Designing a minibinder against a phage terminase small subunit

The target is the phage terminase small subunit from Rhizobium leguminosarum.

Target sequence: MDAHHHHLLTLACEALDQTESCRETIERDGQTFTDRFGQPKERPEVSIMHNSRLAFARLVRELDLDFDGGSDTARPPALRSNRR

Starting binder sequence: SNITKEELLEIAKKIMKAVAKIMEENPDVDIFDILSKLRKFIKALIKALESGDEKDMEEALKEASEIAKAIKKLLKKLN

Predicted structure:
Amino acid sequence: MDAHHHHLLTLACEALDQTESCRETIERDGQTFTDRFGQPKERPEVSIMHNSRLAFARLVRELDLDFDGGSDTARPPALRSNRR
Amino acid sequence: SNITKEELLEIAKKIMKAVAKIMEENPDVDIFDILSKLRKFIKALIKALESGDEKDMEEALKEASEIAKAIKKLLKKLN
């Protein structure tokens, strides 16, 4: 395994850490807070959680493409399966 | 027991895909336990892939088994 795979796995873990942290805040405190003027505002954790979930999904796709391996060849056995 | 690094990575890919799919399809479901187990698994995976030691590979497989069980339990609840 190379440094590229370690990096992608580390980023995936960080995205999961952030997703959990934001979800805990939202579960505890709700999706809104009261700003300094007394008005309800959406917590920034809502957007951050969404972005972290998207980042995780993107990282999963990047890992999947690297594991399909040597994408420059038409040799992956699963891709040669007959369609008919 | 005699798993290769490539086989361990394939298991990891399947687990991460399953978790990502659950997260996308079920945004309001409590997935905290699964995410905690996934973090432990990814850390054990990185260690195993770096060392190649059989003990580290076995620990990563153990963590993978625990998260697969948690995923199965959650999917039963969603049905």

All structures and effects on binding described here are computed estimates, and none has been tested by experiment.

The first design puts L35K into the binder's second helix, and the calculation disfavors it. The model cannot place the starting binder on the target with confidence, and trading this leucine for a charged lysine does not change that. With no reliable contacts to compare, the result has no structural explanation. The starting sequence remains the parent, the best design so far on which each new one is built.

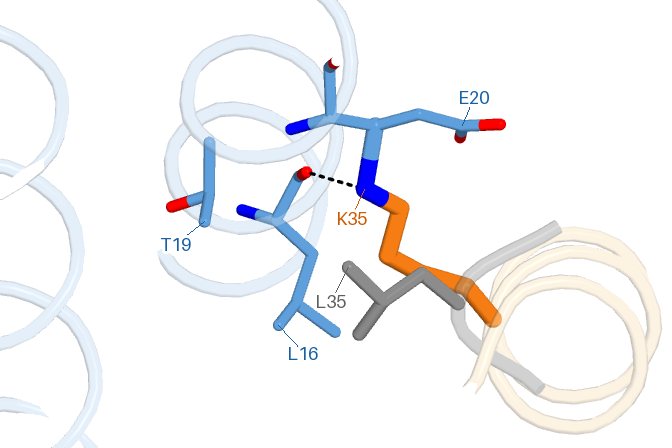
L35K is shown near target Leu16, Thr19 and Glu20, with the old side chain in gray, the new one in orange and target residues in blue. Dashes in these pictures mark polar contacts in a single prediction; the text goes by what most predictions agree on, which may be fewer bonds.

I42L and I46L, both in the second helix, are together predicted to be beneficial. The binder now takes up a defined position, with its Leu46 resting against target His6 and Leu9 and its Leu42 grazing target Leu9, Ala12, Cys13 and Leu16. Isoleucine branches at the beta carbon, next to the backbone, whereas leucine branches farther out, which may suit both the helix and this largely nonpolar surface. The two contributions cannot be separated, and both mutations enter the parent.

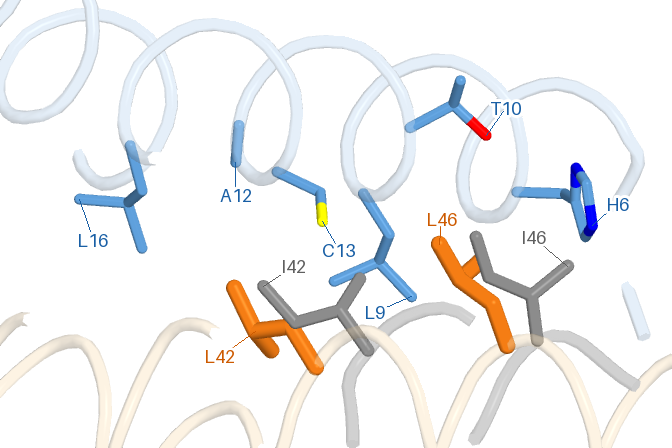
I42L and I46L are shown with target His6, Leu9, Thr10, Ala12, Cys13 and Leu16.

With L9T, K13F and L46Y, the modelled interface deteriorates. In the parent, binder Leu9 and Lys13 in the first helix lie against target Phe67, while Leu46 meets target His6 and Leu9. After the mutations, the binder's placement becomes uncertain again. Tyrosine may be too bulky, or threonine too small and polar, but no single change can be blamed.

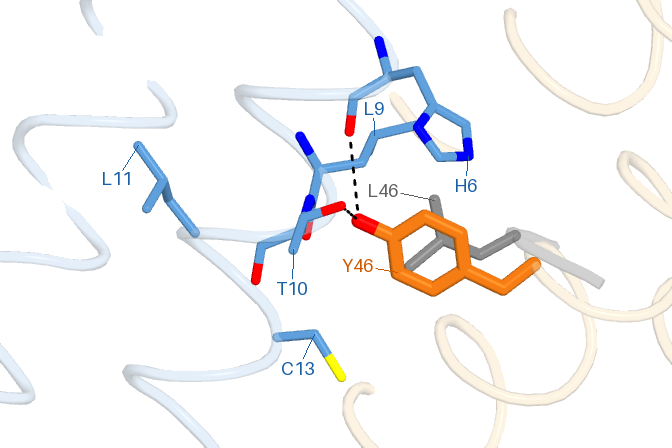
L46Y is shown with target His6, Leu9, Thr10, Leu11 and Cys13.

L9I alone is predicted to be neutral. The side chain exchanges its contact with target Phe67 for one with His5. Elsewhere, binder Leu46 picks up target Thr10 and Cys13, while binder Lys17 loses its packing against target Asp64. The gains and losses seem to cancel, and the parent keeps leucine.

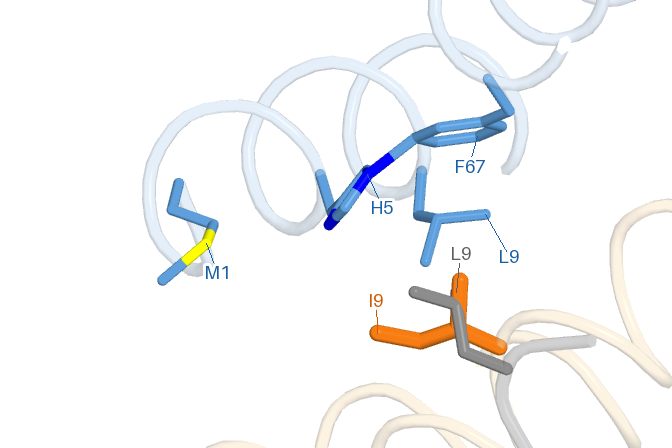
L9I is shown with target Met1, His5, Leu9 and Phe67.

The calculation favors K13L. Lysine at this first-helix position touches only target Phe67, whereas leucine fits against Leu63, Asp64 and Phe67. Nearby, binder Lys17 gains contact with target Val60 as binder Ala20 loses it. A branched hydrocarbon probably covers the target's leucine and phenylalanine better than a flexible chain with a charged tip, even with an aspartate close by. K13L is carried forward.

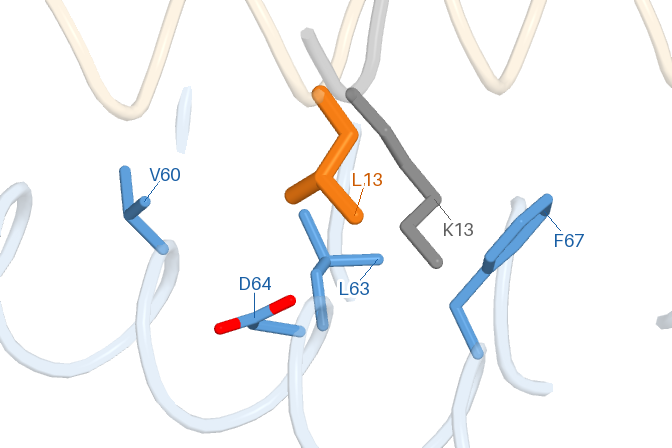
K13L is shown with target Val60, Leu63, Asp64 and Phe67.

L46T is predicted to be strongly deleterious. Leucine lies against target His6 and Leu9, but the shorter, polar threonine only brushes His6. The effects spread: binder Met16, Leu38 and Arg39 lose their packing on target Leu63, Phe56 and Asp17, respectively. Binder Val19 and Ala20 gain contacts with target Phe56 and Val60, and a backbone hydrogen bond links binder Met23 to target Arg53, but these do not compensate. Leu46 appears to help seat the whole binder, and it stays.

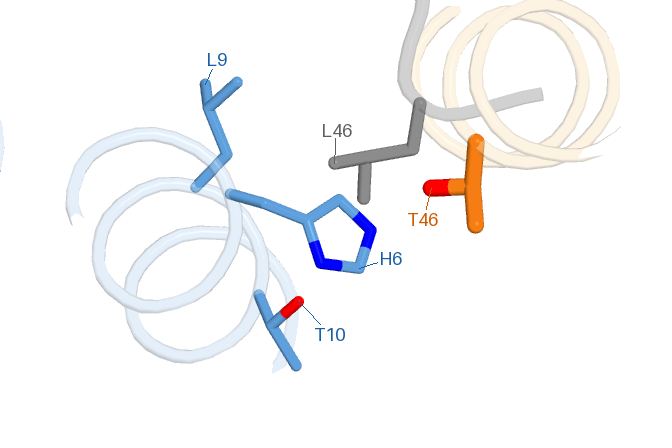
L46T is shown with target His6, Leu9 and Thr10.

The next design carries F32L, in the second helix, and is disfavored by the calculation. Both phenylalanine and leucine pack against target Arg23, so the contacts alone do not explain the difference. Keeping a side chain hydrophobic is no guarantee of an equivalent result. The parent is unchanged.

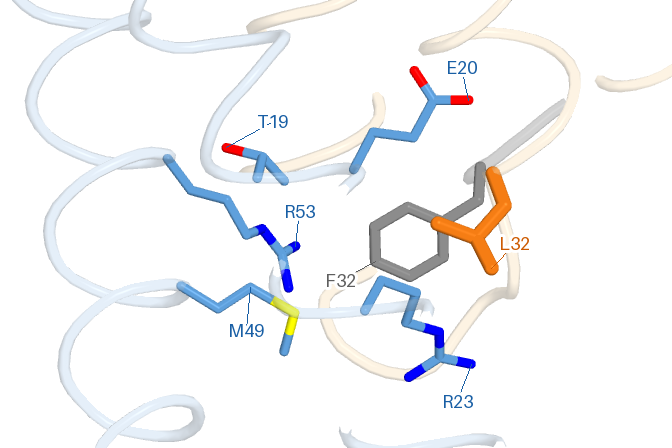
F32L is shown with target Thr19, Glu20, Arg23, Met49 and Arg53.

Under L46V, the modelled interface deteriorates sharply. Valine keeps the contact with target His6 but no longer reaches target Leu9. It has roughly the shape of threonine without the hydroxyl, so polarity alone is unlikely to explain the earlier result. Both residues are short and beta-branched, which suggests that this site needs leucine's reach and shape. Leu46 is retained.

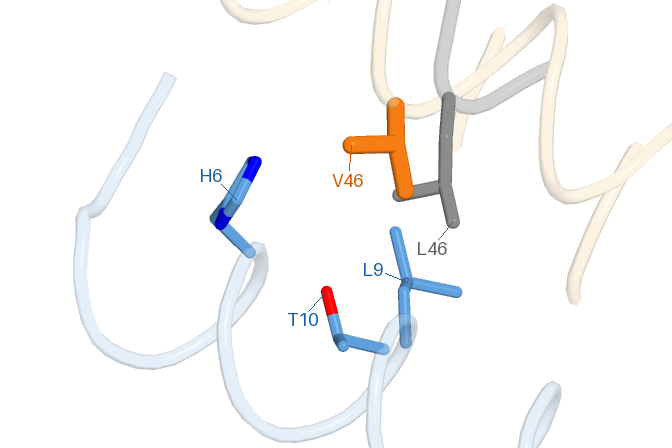
L46V is shown with target His6, Leu9 and Thr10.

A20V, in the first helix, is predicted to be beneficial. Alanine touches only target Ala57, while valine spans Phe56, Ala57 and Val60. Binder Lys17 gives up its contact with Val60, and binder Leu42 settles against target Ala12. The added methyl groups probably fill spare room over a hydrophobic patch, so the side chain that seems too short at position 46 is useful here. This design becomes the parent.

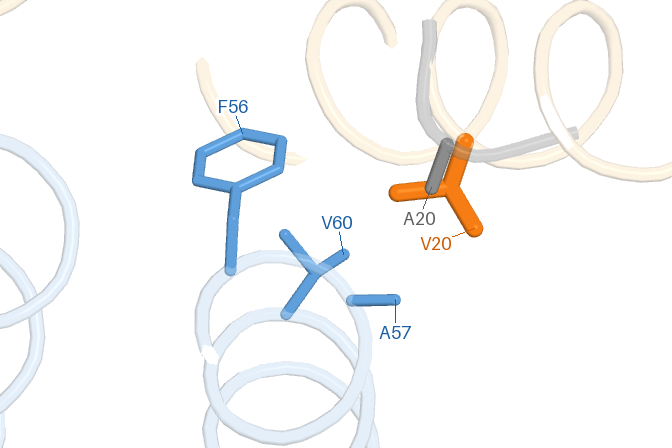
A20V is shown with target Phe56, Ala57 and Val60.

Combining E10Q, I15L and L38N leaves the calculated outcome essentially unchanged. Binder residue 10 lies against target Phe67 as either glutamate or glutamine, and residue 15 has no consistent target contact in either form. Asn38 keeps leucine's contact with target Leu16 but not with Phe56. Binder Met23 shifts from target Phe56 to Arg53, which binder Leu35 also reaches. Binder Met16 loses target Leu9 and Leu63, and binder Leu9 gains target Met1. The rearrangement brings no net advantage and is not kept.

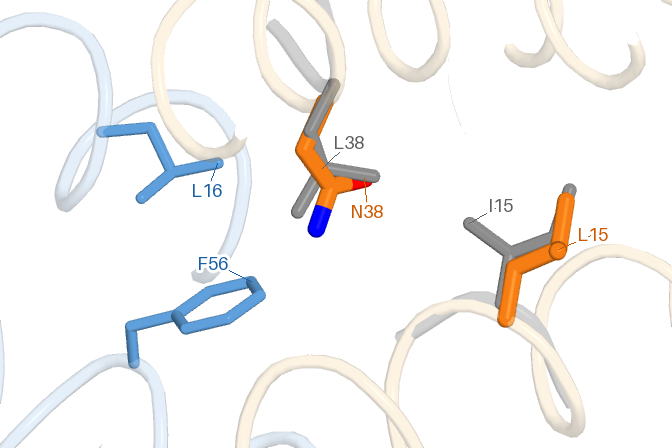
L38N and I15L are shown with target Leu16 and Phe56.

The pair L38R and E50K is heavily disfavored by the calculation. In the parent, binder Leu38 sits against target Leu16 and Phe56, and Glu50 packs against and hydrogen bonds to target His6. With the mutations, the model finds no dependable binding arrangement. A long, charged arginine may fit poorly between hydrophobic residues, and lysine cannot accept a hydrogen bond as glutamate can. Either or both could be responsible, and neither is adopted.

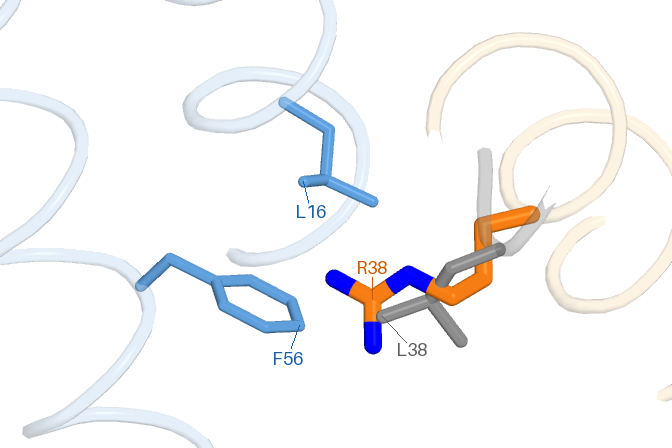
L38R is shown with target Leu16 and Phe56.

E50D is predicted to be neutral. Aspartate preserves both the hydrogen bond and the packing with target His6, and binder Leu9 adds a contact with target Met1. The carboxylate seems to matter more here than the length of the chain carrying it. Glu50 remains in the parent.

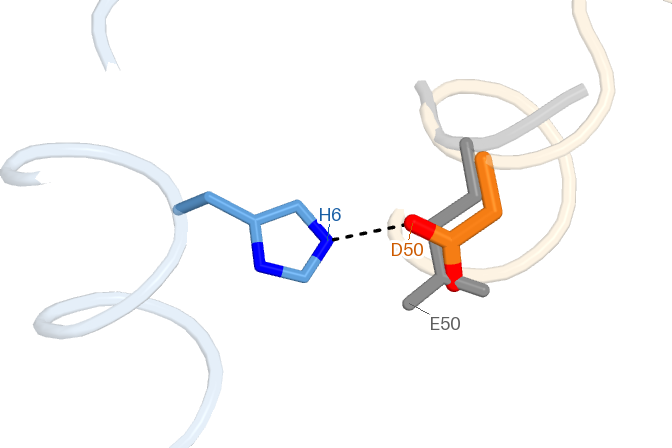
E50D is shown with target His6.

When L35A and L42F are made together, the modelled interface deteriorates severely. Binder Leu35 only skims target Leu16 and Thr19 in the parent, while Leu42 nestles against target Ala12 and Cys13. The mutant cannot be positioned reliably. Small target residues let a helix approach closely, so a phenyl ring may crowd this spot, although the loss of Leu35 could also contribute. Both leucines stay.

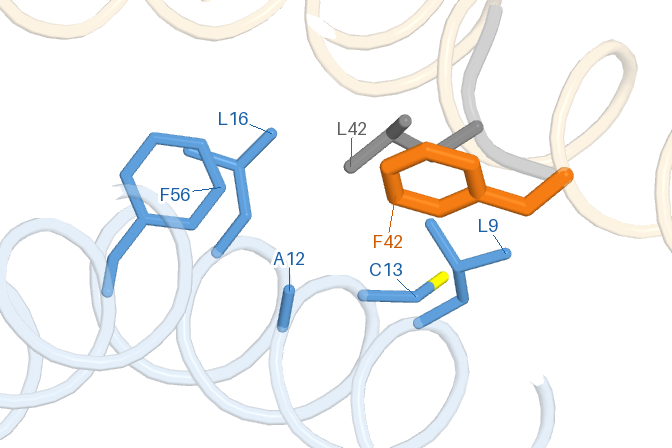
L42F is shown with target Leu9, Ala12, Cys13, Leu16 and Phe56.

F32S, S36N and L38N, all in the second helix, are jointly favored by the calculation. Phe32 in this parent lies against target Arg23 and Met49, whereas Ser32 hydrogen bonds to target Arg53. Asn36 packs against target Glu20, which serine hardly reaches, and Asn38 retains target Leu16 while releasing Phe56. As in the earlier design containing L38N, binder Met23 and Leu35 gain Arg53, Met23 loses Phe56, and Met16 loses target Leu9 and Leu63.

That earlier design was predicted to be neutral, which points toward positions 32 and 36 without isolating either. Polar residues plausibly suit this charged edge of the site, and serine offers a hydrogen bond that the leucine of F32L cannot. All three mutations pass into the parent.

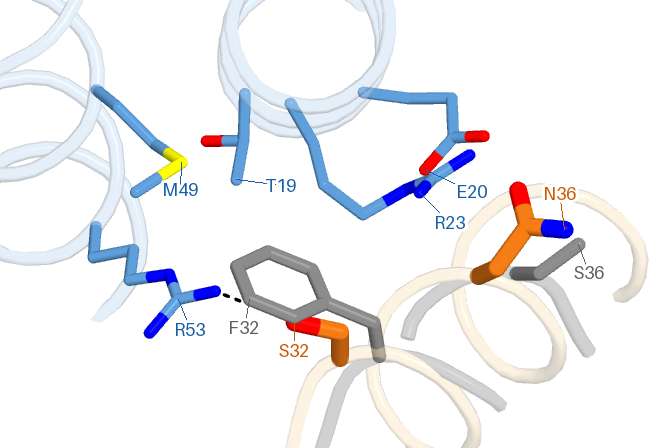
F32S and S36N are shown with target Thr19, Glu20, Arg23, Met49 and Arg53.

M23Q, in the first helix, makes no appreciable difference to the prediction. Glutamine keeps methionine's packing against target Arg53 and adds hydrogen bonds to that residue's side chain and backbone. Binder Ile31 also gains contact with Arg53, but Ser32 loses its hydrogen bond to it. The arginine seems to have swapped partners, a reminder that a new hydrogen bond can come at the expense of an existing one. The parent keeps Met23.

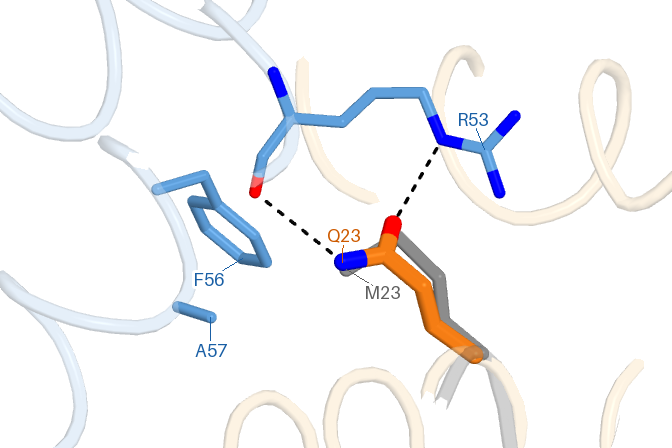
M23Q is shown with target Arg53, Phe56 and Ala57.

The combination of L9I, R39Y and L49R is predicted to be strongly deleterious. Binder residue 9 moves from target Leu9 to Phe67. Arg39 packs along target Leu16, Asp17 and Glu20 and forms a salt bridge with Asp17, while tyrosine contacts Cys13, Leu16 and Asp17 without that charge pairing. Binder Lys43 loses its salt bridge to Asp17 as well. Arg49, replacing a leucine that scarcely meets target Leu9, packs against target His6 and hydrogen bonds to it and to the backbone of Asp2. Since L9I was neutral in an earlier parent, the lost salt bridges are a plausible cause, though L49R cannot be excluded. The mutations are dropped.

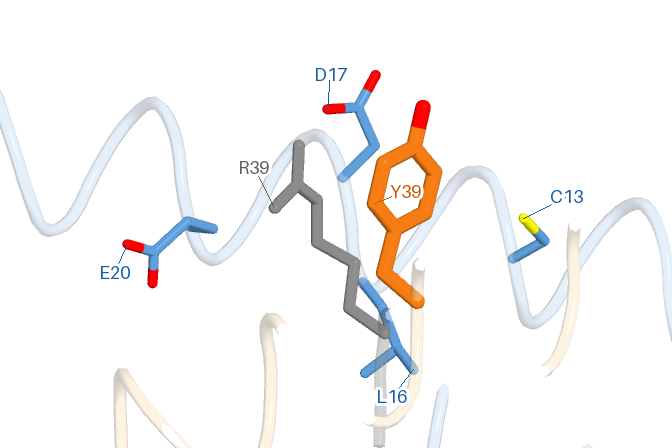
R39Y is shown with target Cys13, Leu16, Asp17 and Glu20.

The best design overall is the parent completed by F32S, S36N and L38N, which also carries K13L, A20V, I42L and I46L. The calculation favors it over the start by a wide margin and models its interface with confidence.

Final binder sequence: SNITKEELLEIALKIMKAVVKIMEENPDVDISDILNKNRKFLKALLKALESGDEKDMEEALKEASEIAKAIKKLLKKLN

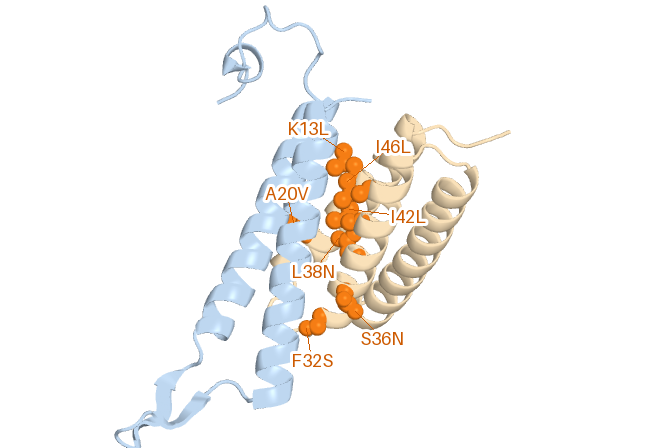
The final complex is shown with the target in pale blue, the binder in pale orange and the side chains that differ from the start as orange spheres.

Against this target, the predictions favor well-fitted hydrophobic side chains on two binder helices. On the first, Leu13 covers target Leu63 and Phe67, while Met16 and Val20 cover target Phe56 and Val60. On the second, Leu42 lies against target Ala12 and Cys13, and Leu46 reaches target His6, Leu9 and Cys13. Short, beta-branched residues at 46 are the clearest thing to avoid. Aromatics at 42 or 46 and arginine at 38 are also suspect, though each appears only alongside other mutations.

Around this core, the predictions favor complementary polar groups. Binder Arg39 and Lys43 pair with target Asp17, binder Lys17 pairs with target Asp64, and either acidic residue at position 50 can hydrogen bond to target His6. Ser32, Asn36 and Asn38 are favored as a set near target Arg53, Glu20 and Leu16. Designs that remove the positive charge at 39 or reverse the charge at 50, along with other changes, fare much worse in the calculation, so those charges are best preserved.